The starting design is a 66-residue minibinder against the large ribosomal subunit protein bL19m. Every structure and binding change described here is a computational prediction, not an experimental observation.

Starting design: NRRLRRALRSPKVQRLARKLRRQFGGRRTPVIELPDPDDDDEENADFWVIGYPAPGIVVRILVRLN

Target: SKDGEPAKFKPPPKPVIVDESKTQTTETRFLSPEFIPPRQRTNPFKFYLERSDMIQRRKVMNIPEFYVGSILSVSAADPHASGKSSTFVGLCIQRSGKGLGATFILRNIIEGQGIEICYELYNPLIQEIKVLKLEKRLDDNLMYLRDALPEYSTVDVNMKAVPLSAMEEVPVNKVMKVRMKPKPWSKRWEHPKFNIQGINFDLYLNERHKAKVEKWQMPWNEFDMLKKYDTLEIEKKIWEEVNEELKKTV

Computed backbone of the complex, before any changes:
């Protein structure tokens, strides 16, 4: 019976059965894109030194795993008021840079105003980076949120962290499509160079816009030297232009 | 630059610059930045109000005059 036990058995401080893959996963994950060298000519010795320094800094700094699309809370020391810090909660819209110069940008809407803060990831003034929601998006960055409806940038500054076990894969929000403000936008986000997955452009583009997008595709035949010597397409275009002008004079 | 002069005179811009300095601090004066006029990617004439609360920390607000 339960009555036969000592009055106060002190249980182990933690469960004694722990999934070893769960315990080891956090230490063996490759967590951070600033460790990946640039594709172009990087001095290997310089980058080796930066990686070594980053590893040493991470022994003191607690830099968590996060992605573009994650929600973070960052607390930074105020250099003008000793002992004070400021906290910003926002959606990570960009991670940029390699090595010690890496940066990330958080965005939120506070009192009706879109505010973005860019932090240097290895900045010693950062006291805490807390991941409130660990999530990925399909886009490399979310800069287009500047022209989206405010609900897509708004983060509750008091939200509770959403738990994610070490064994679970980081969720990817594959279905997110944001609603955009009416054109014009701060940038022509429909340009193929941005390669945006989070906008359904058919809802916003008229025929003039779609024609420009096709033009911007930079067709590979512009770089084909053999096509420069084939005049048939050029002749067709000239005749089309002449015929169009003749129709306008009628 | 007519767009820069319009932005600098805007009461909204002035309030945001003062708010940036007050709320986020820093010794540097907030900067008003216009998009590069030669950038074909720009579609709307927006501007940035930029604060520098601390080394390695930059606060940015995108502002539309219209």
């Amino acid at each position: 019976s339960k009555d036969g036990e000592p009055a106060k058995f002190k249980p182990p401080p933690k469960p004694v059965i722990v999934d070893e893959s769960k315990t080891q996963t956090t230490e063996t994950r490759f967590l951070s894109p600033e460790f990946i060298p640039p594709r172009q000519r990087t001095n290997p010795f310089k980058f080796y030194l930066e990686r070594s320094d980053m590893i040493q800094r991470r022994k003191v700094m607690n830099i968590p795993e996060f992605y573009v699309g994650s929600i973070l809370s960052v607390s930074a020391a105020d250099p003008h008021a000793s002992g004070k810090s400021s906290t910003f909660v926002g959606l990570c819209i960009q991670r940029s840079g390699k090595g010690l110069g890496a940066t990330f940008i958080l965005r939120n809407i506070i009192e009706g105003q879109g505010i973005e803060i860019c932090y240097e990831l290895y900045n010693p003034l950062i006291q805490e980076i807390k991941v409130l929601k660990l999530e990925k998006r399909l886009d490399d960055n979310l800069m287009y949120l500047r022209d989206a409806l405010p609900e897509y940038s708004t983060v509750d500054v008091n939200m509770k962290a959403v738990p994610l076990s070490a064994m679970e894969e980081v969720p990817v929000n594959k279905v997110m499509k944001v609603r955009m403000k009416p054109k014009p936008w701060s940038k022509r986000w429909e340009h193929p160079k941005f390669n945006i997955q989070g906008i359904n452009f058919d809802l916003y583009l008229n025929e003039r816009h779609k024609a420009k997008v096709e033009k911007w595709q930079m067709p590979w035949n512009e770089f084909d030297m053999l096509k420069k010597y084939d005049t048939l397409e050029i002749e067709k275009k000239i005749w089309e232009e002449v015929n169009e002008e003749l129709k306008k004079t009628v | 630059n007519r767009r820069l002069r319009r932005a600098l005179r805007s009461p909204k811009v002035q309030r945001l610059a003062r708010k940036l300095r007050r709320q986020f601090g820093g010794r540097r004066t907030p900067v008003i930045e216009l998009p590069d006029p030669d950038d074909d990617d720009e579609e709307n004439a927006d501007f940035w109000v930029i604060g520098y609360p601390a080394p390695g920390i930059v606060v940015r607000i995108l502002v539309r005059l219209n």

The binder lays its third strand alongside a target strand, with binder G56, V58 and R60 making backbone hydrogen bonds to target E120, C118 and E116. Between them, the side chains of binder I57 and V59 rest on target Y119 and I117. The binder's second helix adds F24 against target I115 and I117, while an acidic binder loop reaches toward the target loop around W185 and K187.

The first mutant changes Q to L at position 23, in the second helix, where the glutamine has no lasting contact with the target. The binder's predicted grip is thereby tightened. The leucine grazes target I110, E111 and I115, and its neighbors gain contacts: binder K19 hydrogen-bonds to the backbone of target E111, binder R22 forms a salt bridge with the same glutamate, and binder F24 reaches target F88. A nonpolar side chain here probably helps the helix settle against a largely hydrophobic patch. L23 is carried forward.

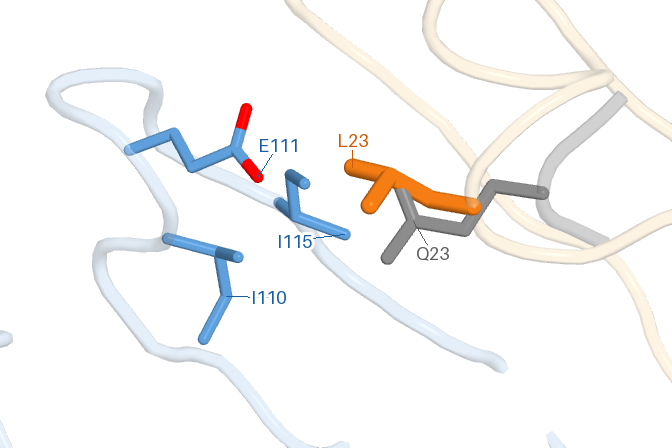
Q to L at position 23 beside target I110, E111 and I115, with the old side chain gray, the new one orange and target residues blue. In every panel, a dashed line is a polar contact in that particular model; the description keeps to bonds found in a majority of the models.

Binder D46, in the second strand, sits near the like charge of target D147. Here is what D to W at position 46 does: it lowers predicted affinity. The tryptophan lies against target W185 and S186, but binder D40 and D41 lose backbone hydrogen bonds to target R188, and binder F24 leaves target F88. The bulky ring may cost more in disturbing the acidic loop than it earns.

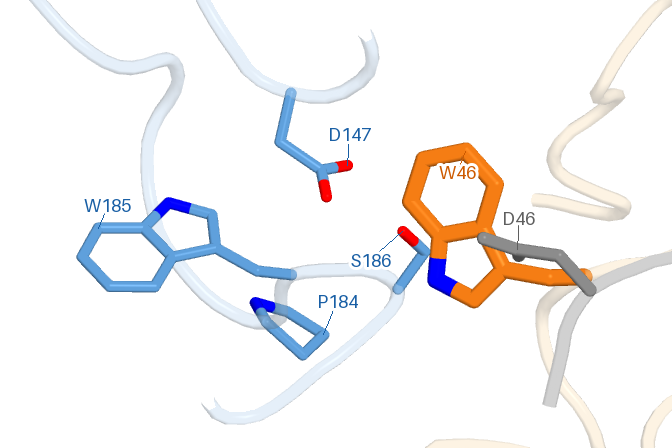
D to W at position 46, with target D147, P184, W185 and S186.

In the third strand, binder V58 pairs with the backbone of target C118. Substituting V to R at position 58 decreases computed affinity. The pairing survives, while binder D40 loses its hydrogen bond to target R188 and binder E43 moves clear of target E190. These contacts do not readily explain the result, though a long, charged side chain may be awkward here.

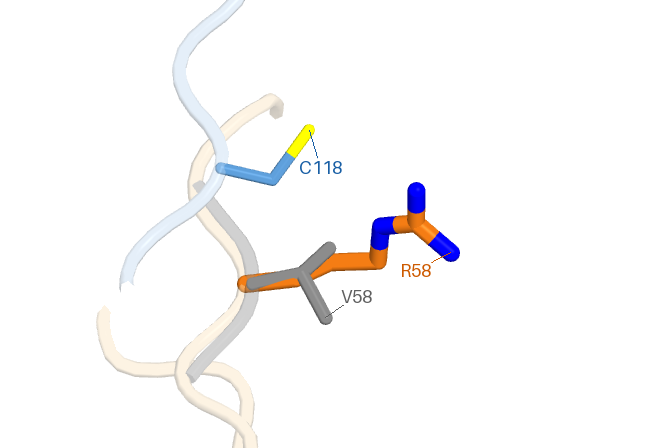
V to R at position 58, with target C118.

Further along that strand, binder L62 leans on target R146. After L to S at position 62, predicted affinity is greatly reduced. The serine makes a backbone hydrogen bond with target G114 but gives up the R146 contact, and the binder's polar links to target E111 and H80 also go. Arginine has a long hydrocarbon stem, and leucine plausibly anchors this end of the strand by covering it, which a small polar residue cannot do.

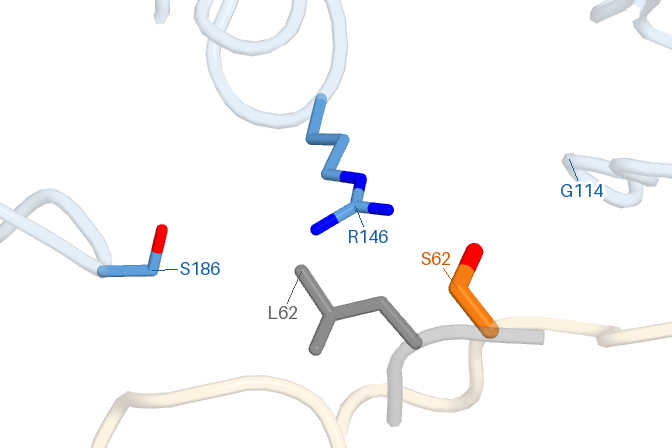
L to S at position 62, with target G114, R146 and S186.

Binder K19, in the second helix, hydrogen-bonds to the backbone of target E111. K to H at position 19 leaves the modelled hold much looser than in the best design so far. The histidine presses against target I110, E111 and I115 without that bond, while binder F24 loses target I115 and binder R27 loses its hydrogen bond to target H80. The rigid ring may crowd the patch and unseat its neighbors.

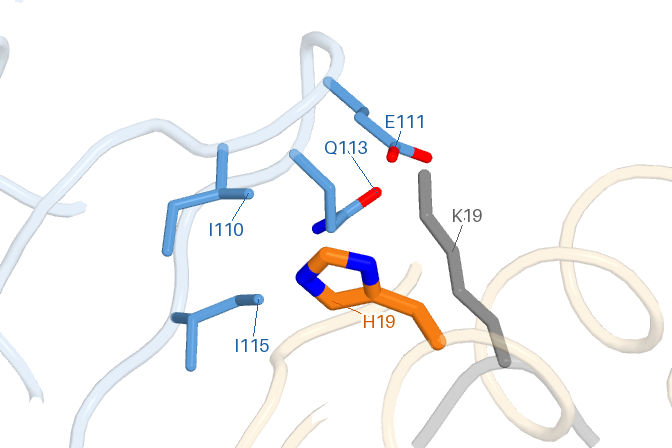
K to H at position 19, with target I110, E111, Q113 and I115.

The binder is next altered by P to E at position 35 and D to W at position 46. The loop proline has no settled partner, and the aspartate lies near target D147. The pair tightens the predicted grip. Binder E35 forms a salt bridge with target K187, which binder D39 releases. Binder W46 meets target W185 and S186 and now hydrogen-bonds to the W185 backbone, and binder R64 reaches target P184. Since W46 alone fares worse, the glutamate seems to make the difference, perhaps by tethering the loop in a way that accommodates the ring. E35 is not tested alone, and both substitutions are carried forward.

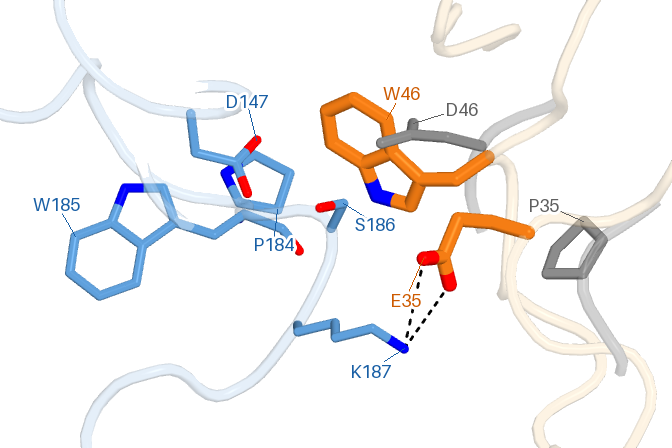
D to W at position 46 and P to E at position 35, with target D147, P184, W185, S186 and K187.

Another mutant combines K to E at position 19 with L to P at position 23. The lysine bonds to the backbone of target E111, and the leucine brushes target I110, E111 and I115. Together the substitutions lower predicted affinity. Neither new residue keeps a stable contact, binder R22 loses its salt bridge, and binder F24 parts from target F88 and I115. Proline may distort the helix, and glutamate may be repelled by target E111, but their effects cannot be separated.

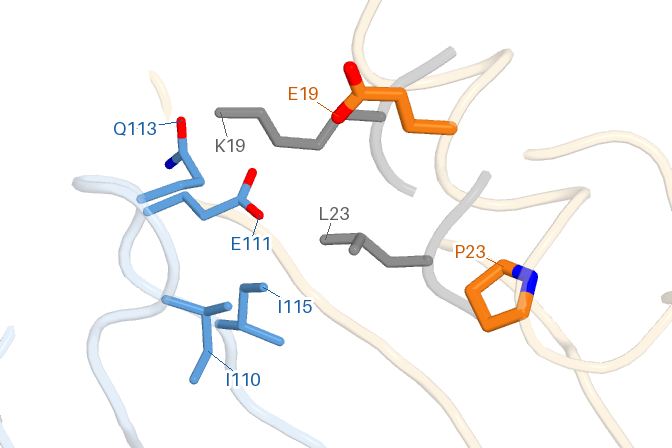
K to E at position 19 and L to P at position 23, with target I110, E111, Q113 and I115.

Binder T29, in a loop, and L34, in the first strand, have no regular contact with the target. Changing T to P at position 29 and L to P at position 34 increases computed affinity. Neither proline engages the target, so the contacts offer no explanation. Proline restricts backbone motion, and one or both might help hold the binder in its bound shape. Both are carried forward.

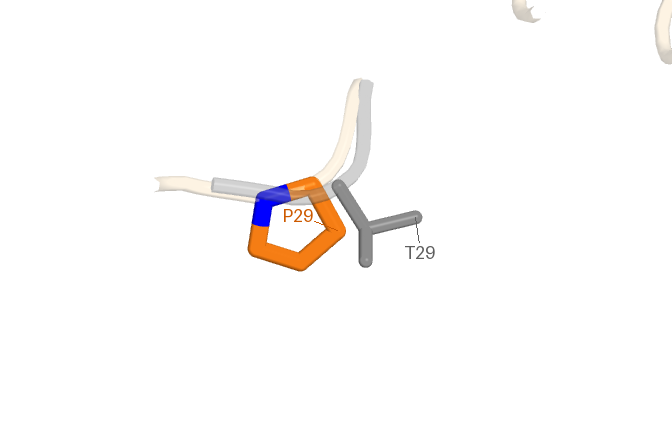
T to P at position 29, with no target residue near enough to be drawn.

Binder F24 nestles against target F88, I115 and I117, and binder G56, in the loop before the third strand, makes backbone hydrogen bonds to target E120 and N123. After F to M at position 24 and G to Y at position 56, predicted affinity falls sharply. The mutant cannot be placed reliably on the target, so its contacts are unknown. The patch may need an aromatic ring, the turn may need glycine's flexibility, or both.

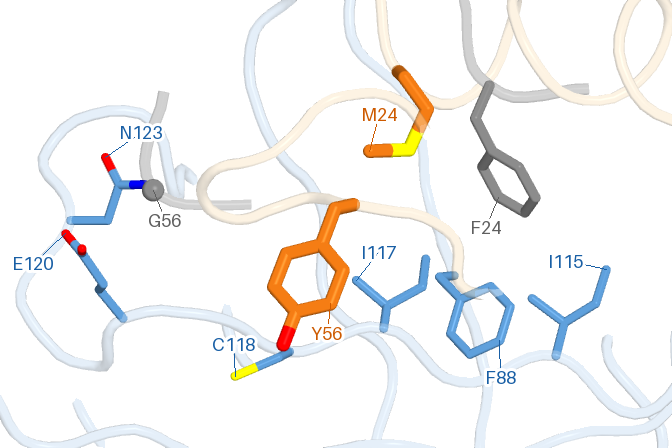
G to Y at position 56 and F to M at position 24, overlaid on the earlier design's pose, with target F88, I115, I117, E120 and N123.

The binder's loop residue R27 touches and hydrogen-bonds to target H80, and its third-strand R64 rests on target P184. R to Q at position 27 with R to D at position 64 leaves the expected hold about as it was. The glutamine still touches H80, without the hydrogen bond, the aspartate finds no partner, and binder W46 loses its bond to target W185. Neither arginine appears essential, but the substitutions are not kept.

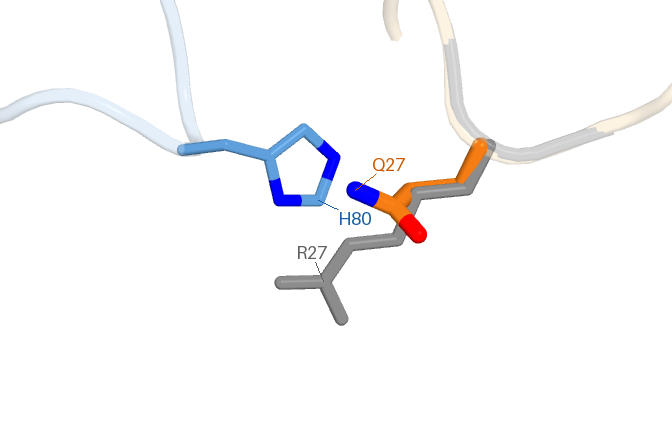
R to Q at position 27, with target H80.

Binder R60 pairs with the backbone of target E116, forms a salt bridge with its side chain, and sits near the like charge of target R146. When the binder is altered by R to K at position 60, its predicted grip stays about the same. Lysine loses the salt bridge but keeps the backbone bond and remains near R146, suggesting that the bridge adds little. R60 stays.

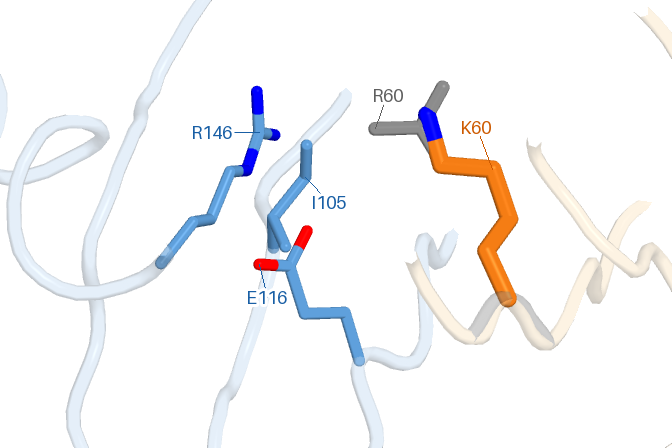
R to K at position 60, with target I105, E116 and R146.

The next mutant pairs F to Y at position 24, where the ring meets target F88, I115 and I117, with R to M at position 60, opposite target E116. This keeps computed affinity essentially unchanged. Tyrosine covers the same patch, while methionine retains the backbone bond and lies against target I105 and E116. Nonpolar contact and relief from the nearby positive charge may offset the lost salt bridge. Neither substitution is kept.

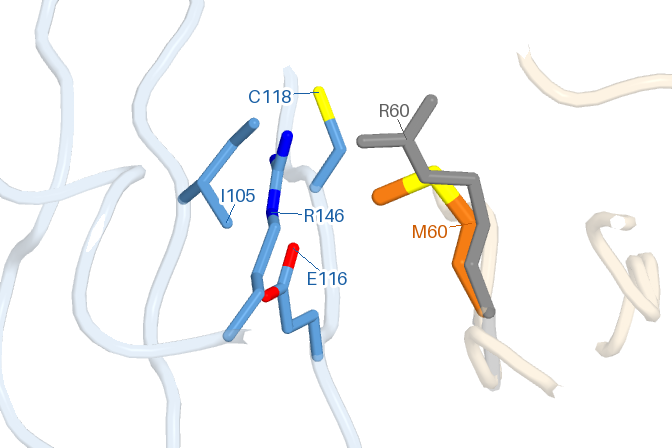
R to M at position 60, with target I105, E116, C118 and R146.

Binder E35 forms a salt bridge with target K187, and binder R60 holds target E116 by both backbone and side chain. Changing E to L at position 35 and R to P at position 60 greatly decreases predicted affinity, and no trustworthy bound arrangement emerges. Proline lacks the amide hydrogen used in strand pairing, and leucine cannot form a salt bridge, so either could contribute.

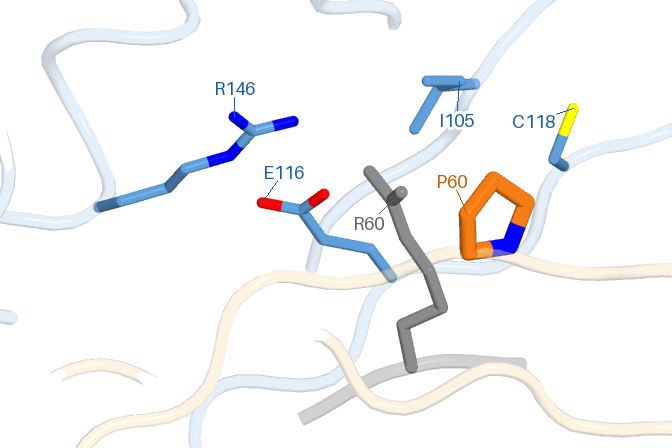
R to P at position 60, overlaid on the earlier design's pose, with target I105, E116, C118 and R146.

Binder L16, in the second helix, lies against target Q113. After L to N at position 16, modelled affinity is about the same. The asparagine only skims Q113, which suggests that this contact carries little weight. L16 stays.

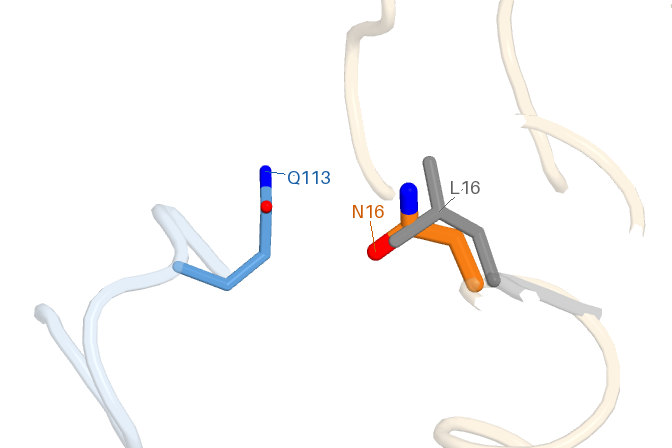
L to N at position 16, with target Q113.

Back at binder V58, the backbone partner of target C118, V to A at position 58 leaves the predicted hold much as it is in the best design so far. Alanine keeps the hydrogen bond, so valine's branched side chain seems dispensable. The substitution is not kept.

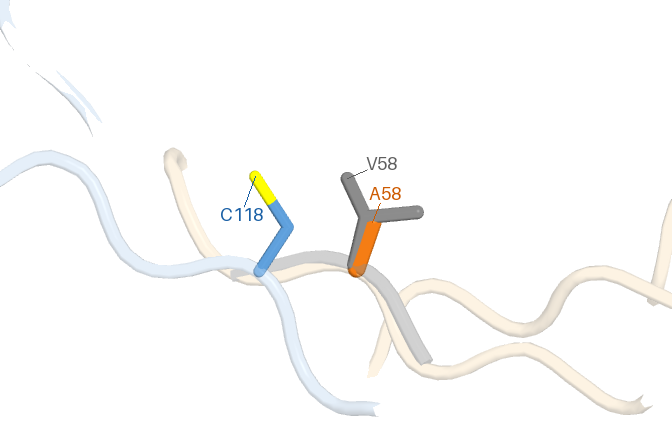
V to A at position 58, with target C118.

The same partner of target C118 is then altered by V to I at position 58. The computed grip hardly changes, the backbone bond again persists, and valine stays. Alanine, valine and isoleucine all serve where arginine fares worse, so this position seems to accept uncharged side chains of modest size.

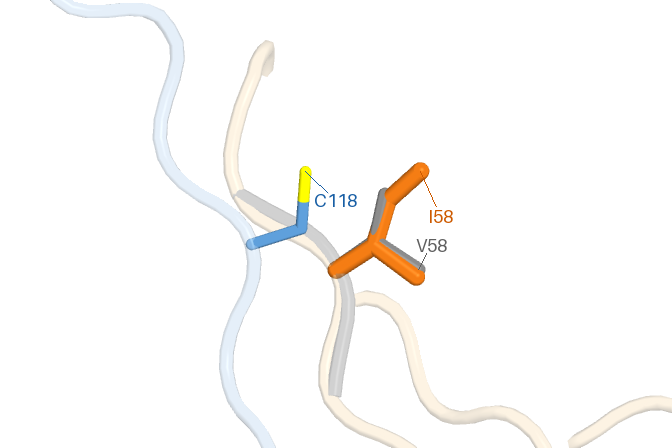
V to I at position 58, with target C118.

Binder K19 and R27 hydrogen-bond to target E111 and H80, respectively. Making K to L at position 19 and R to V at position 27 keeps predicted affinity roughly level. The leucine settles against target Q113, which binder I61 stops touching, and the valine maintains contact with H80. Neither hydrogen bond looks indispensable, so histidine's earlier cost at position 19 more likely reflects its shape or placement. Neither substitution is kept.

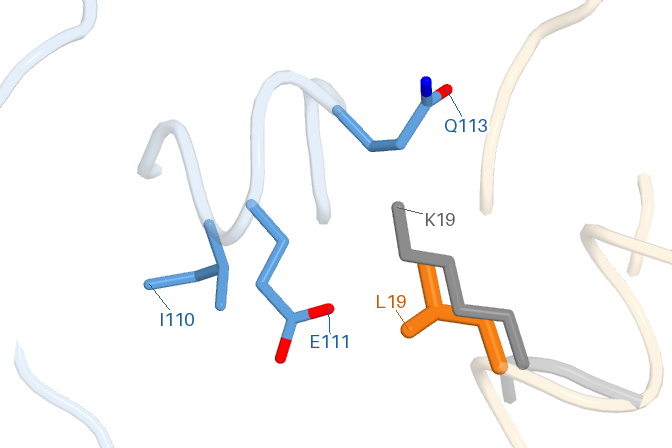
K to L at position 19, with target I110, E111 and Q113.

In the third strand, binder R60 engages target E116 and binder R64 touches target P184. Substituting R to Y at position 60 and R to Y at position 64 steeply decreases predicted affinity. The resulting complex is too uncertain for its contacts to be read. Both positions accept some other residues, so a bulky ring at one or both may obstruct the strand's approach.

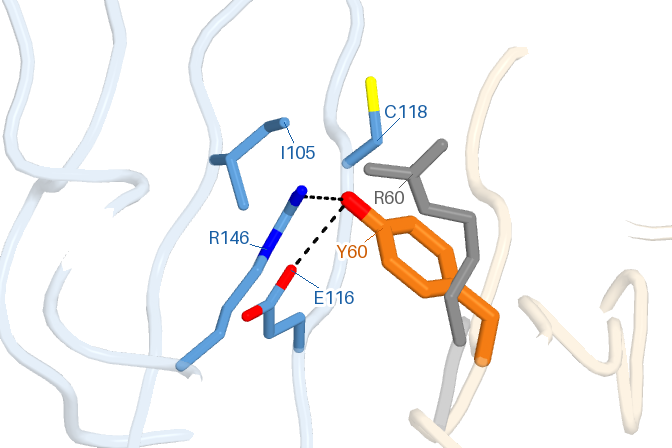
R to Y at position 60, with target I105, E116, C118 and R146.

The best design overall carries Q to L at position 23, T to P at position 29, L to P at position 34, P to E at position 35 and D to W at position 46. Its interface is modelled with confidence, and it is predicted to bind far better than the starting design.

Final design: NRRLRRALRSPKVQRLARKLRRLFGGRRPPVIEPEDPDDDDEENAWFWVIGYPAPGIVVRILVRLN

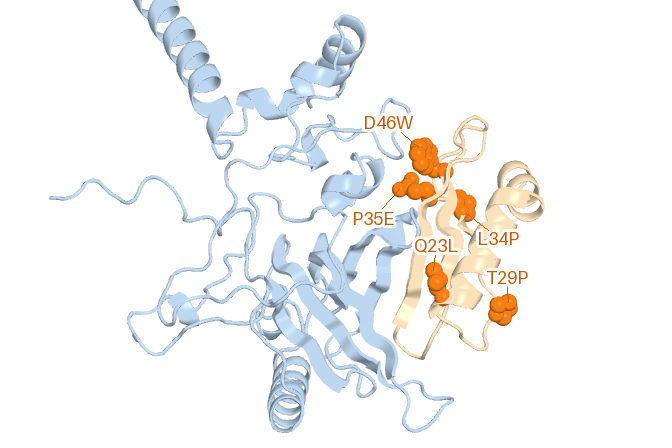
The whole final complex, with the target pale blue, the binder pale orange and the side chains that differ from the start as orange spheres.

Against this target, the predictions favor a binder strand that pairs through positions 56, 58 and 60 with target E120, C118 and E116, with hydrophobic residues at 57, 59 and 61 and leucine at 62 against target R146. Binder position 58 suits a modest nonpolar side chain, and 60 a long, flexible one that need not be charged. On the helix, they favor leucine at 23 and an aromatic ring at 24 over target F88, I115 and I117. Tryptophan at 46 is favored when accompanied by glutamate at 35, the pair engaging target W185 to K187, and prolines at 29 and 34 help as a pair without direct contact. Binder positions 16, 27 and 64 appear more forgiving. The predictions argue against serine at 62, histidine at 19 and arginine at 58. On the evidence of paired substitutions only, they also disfavor glutamate at 19 with proline at 23, methionine at 24 with tyrosine at 56, leucine at 35 with proline at 60, and tyrosines at both 60 and 64.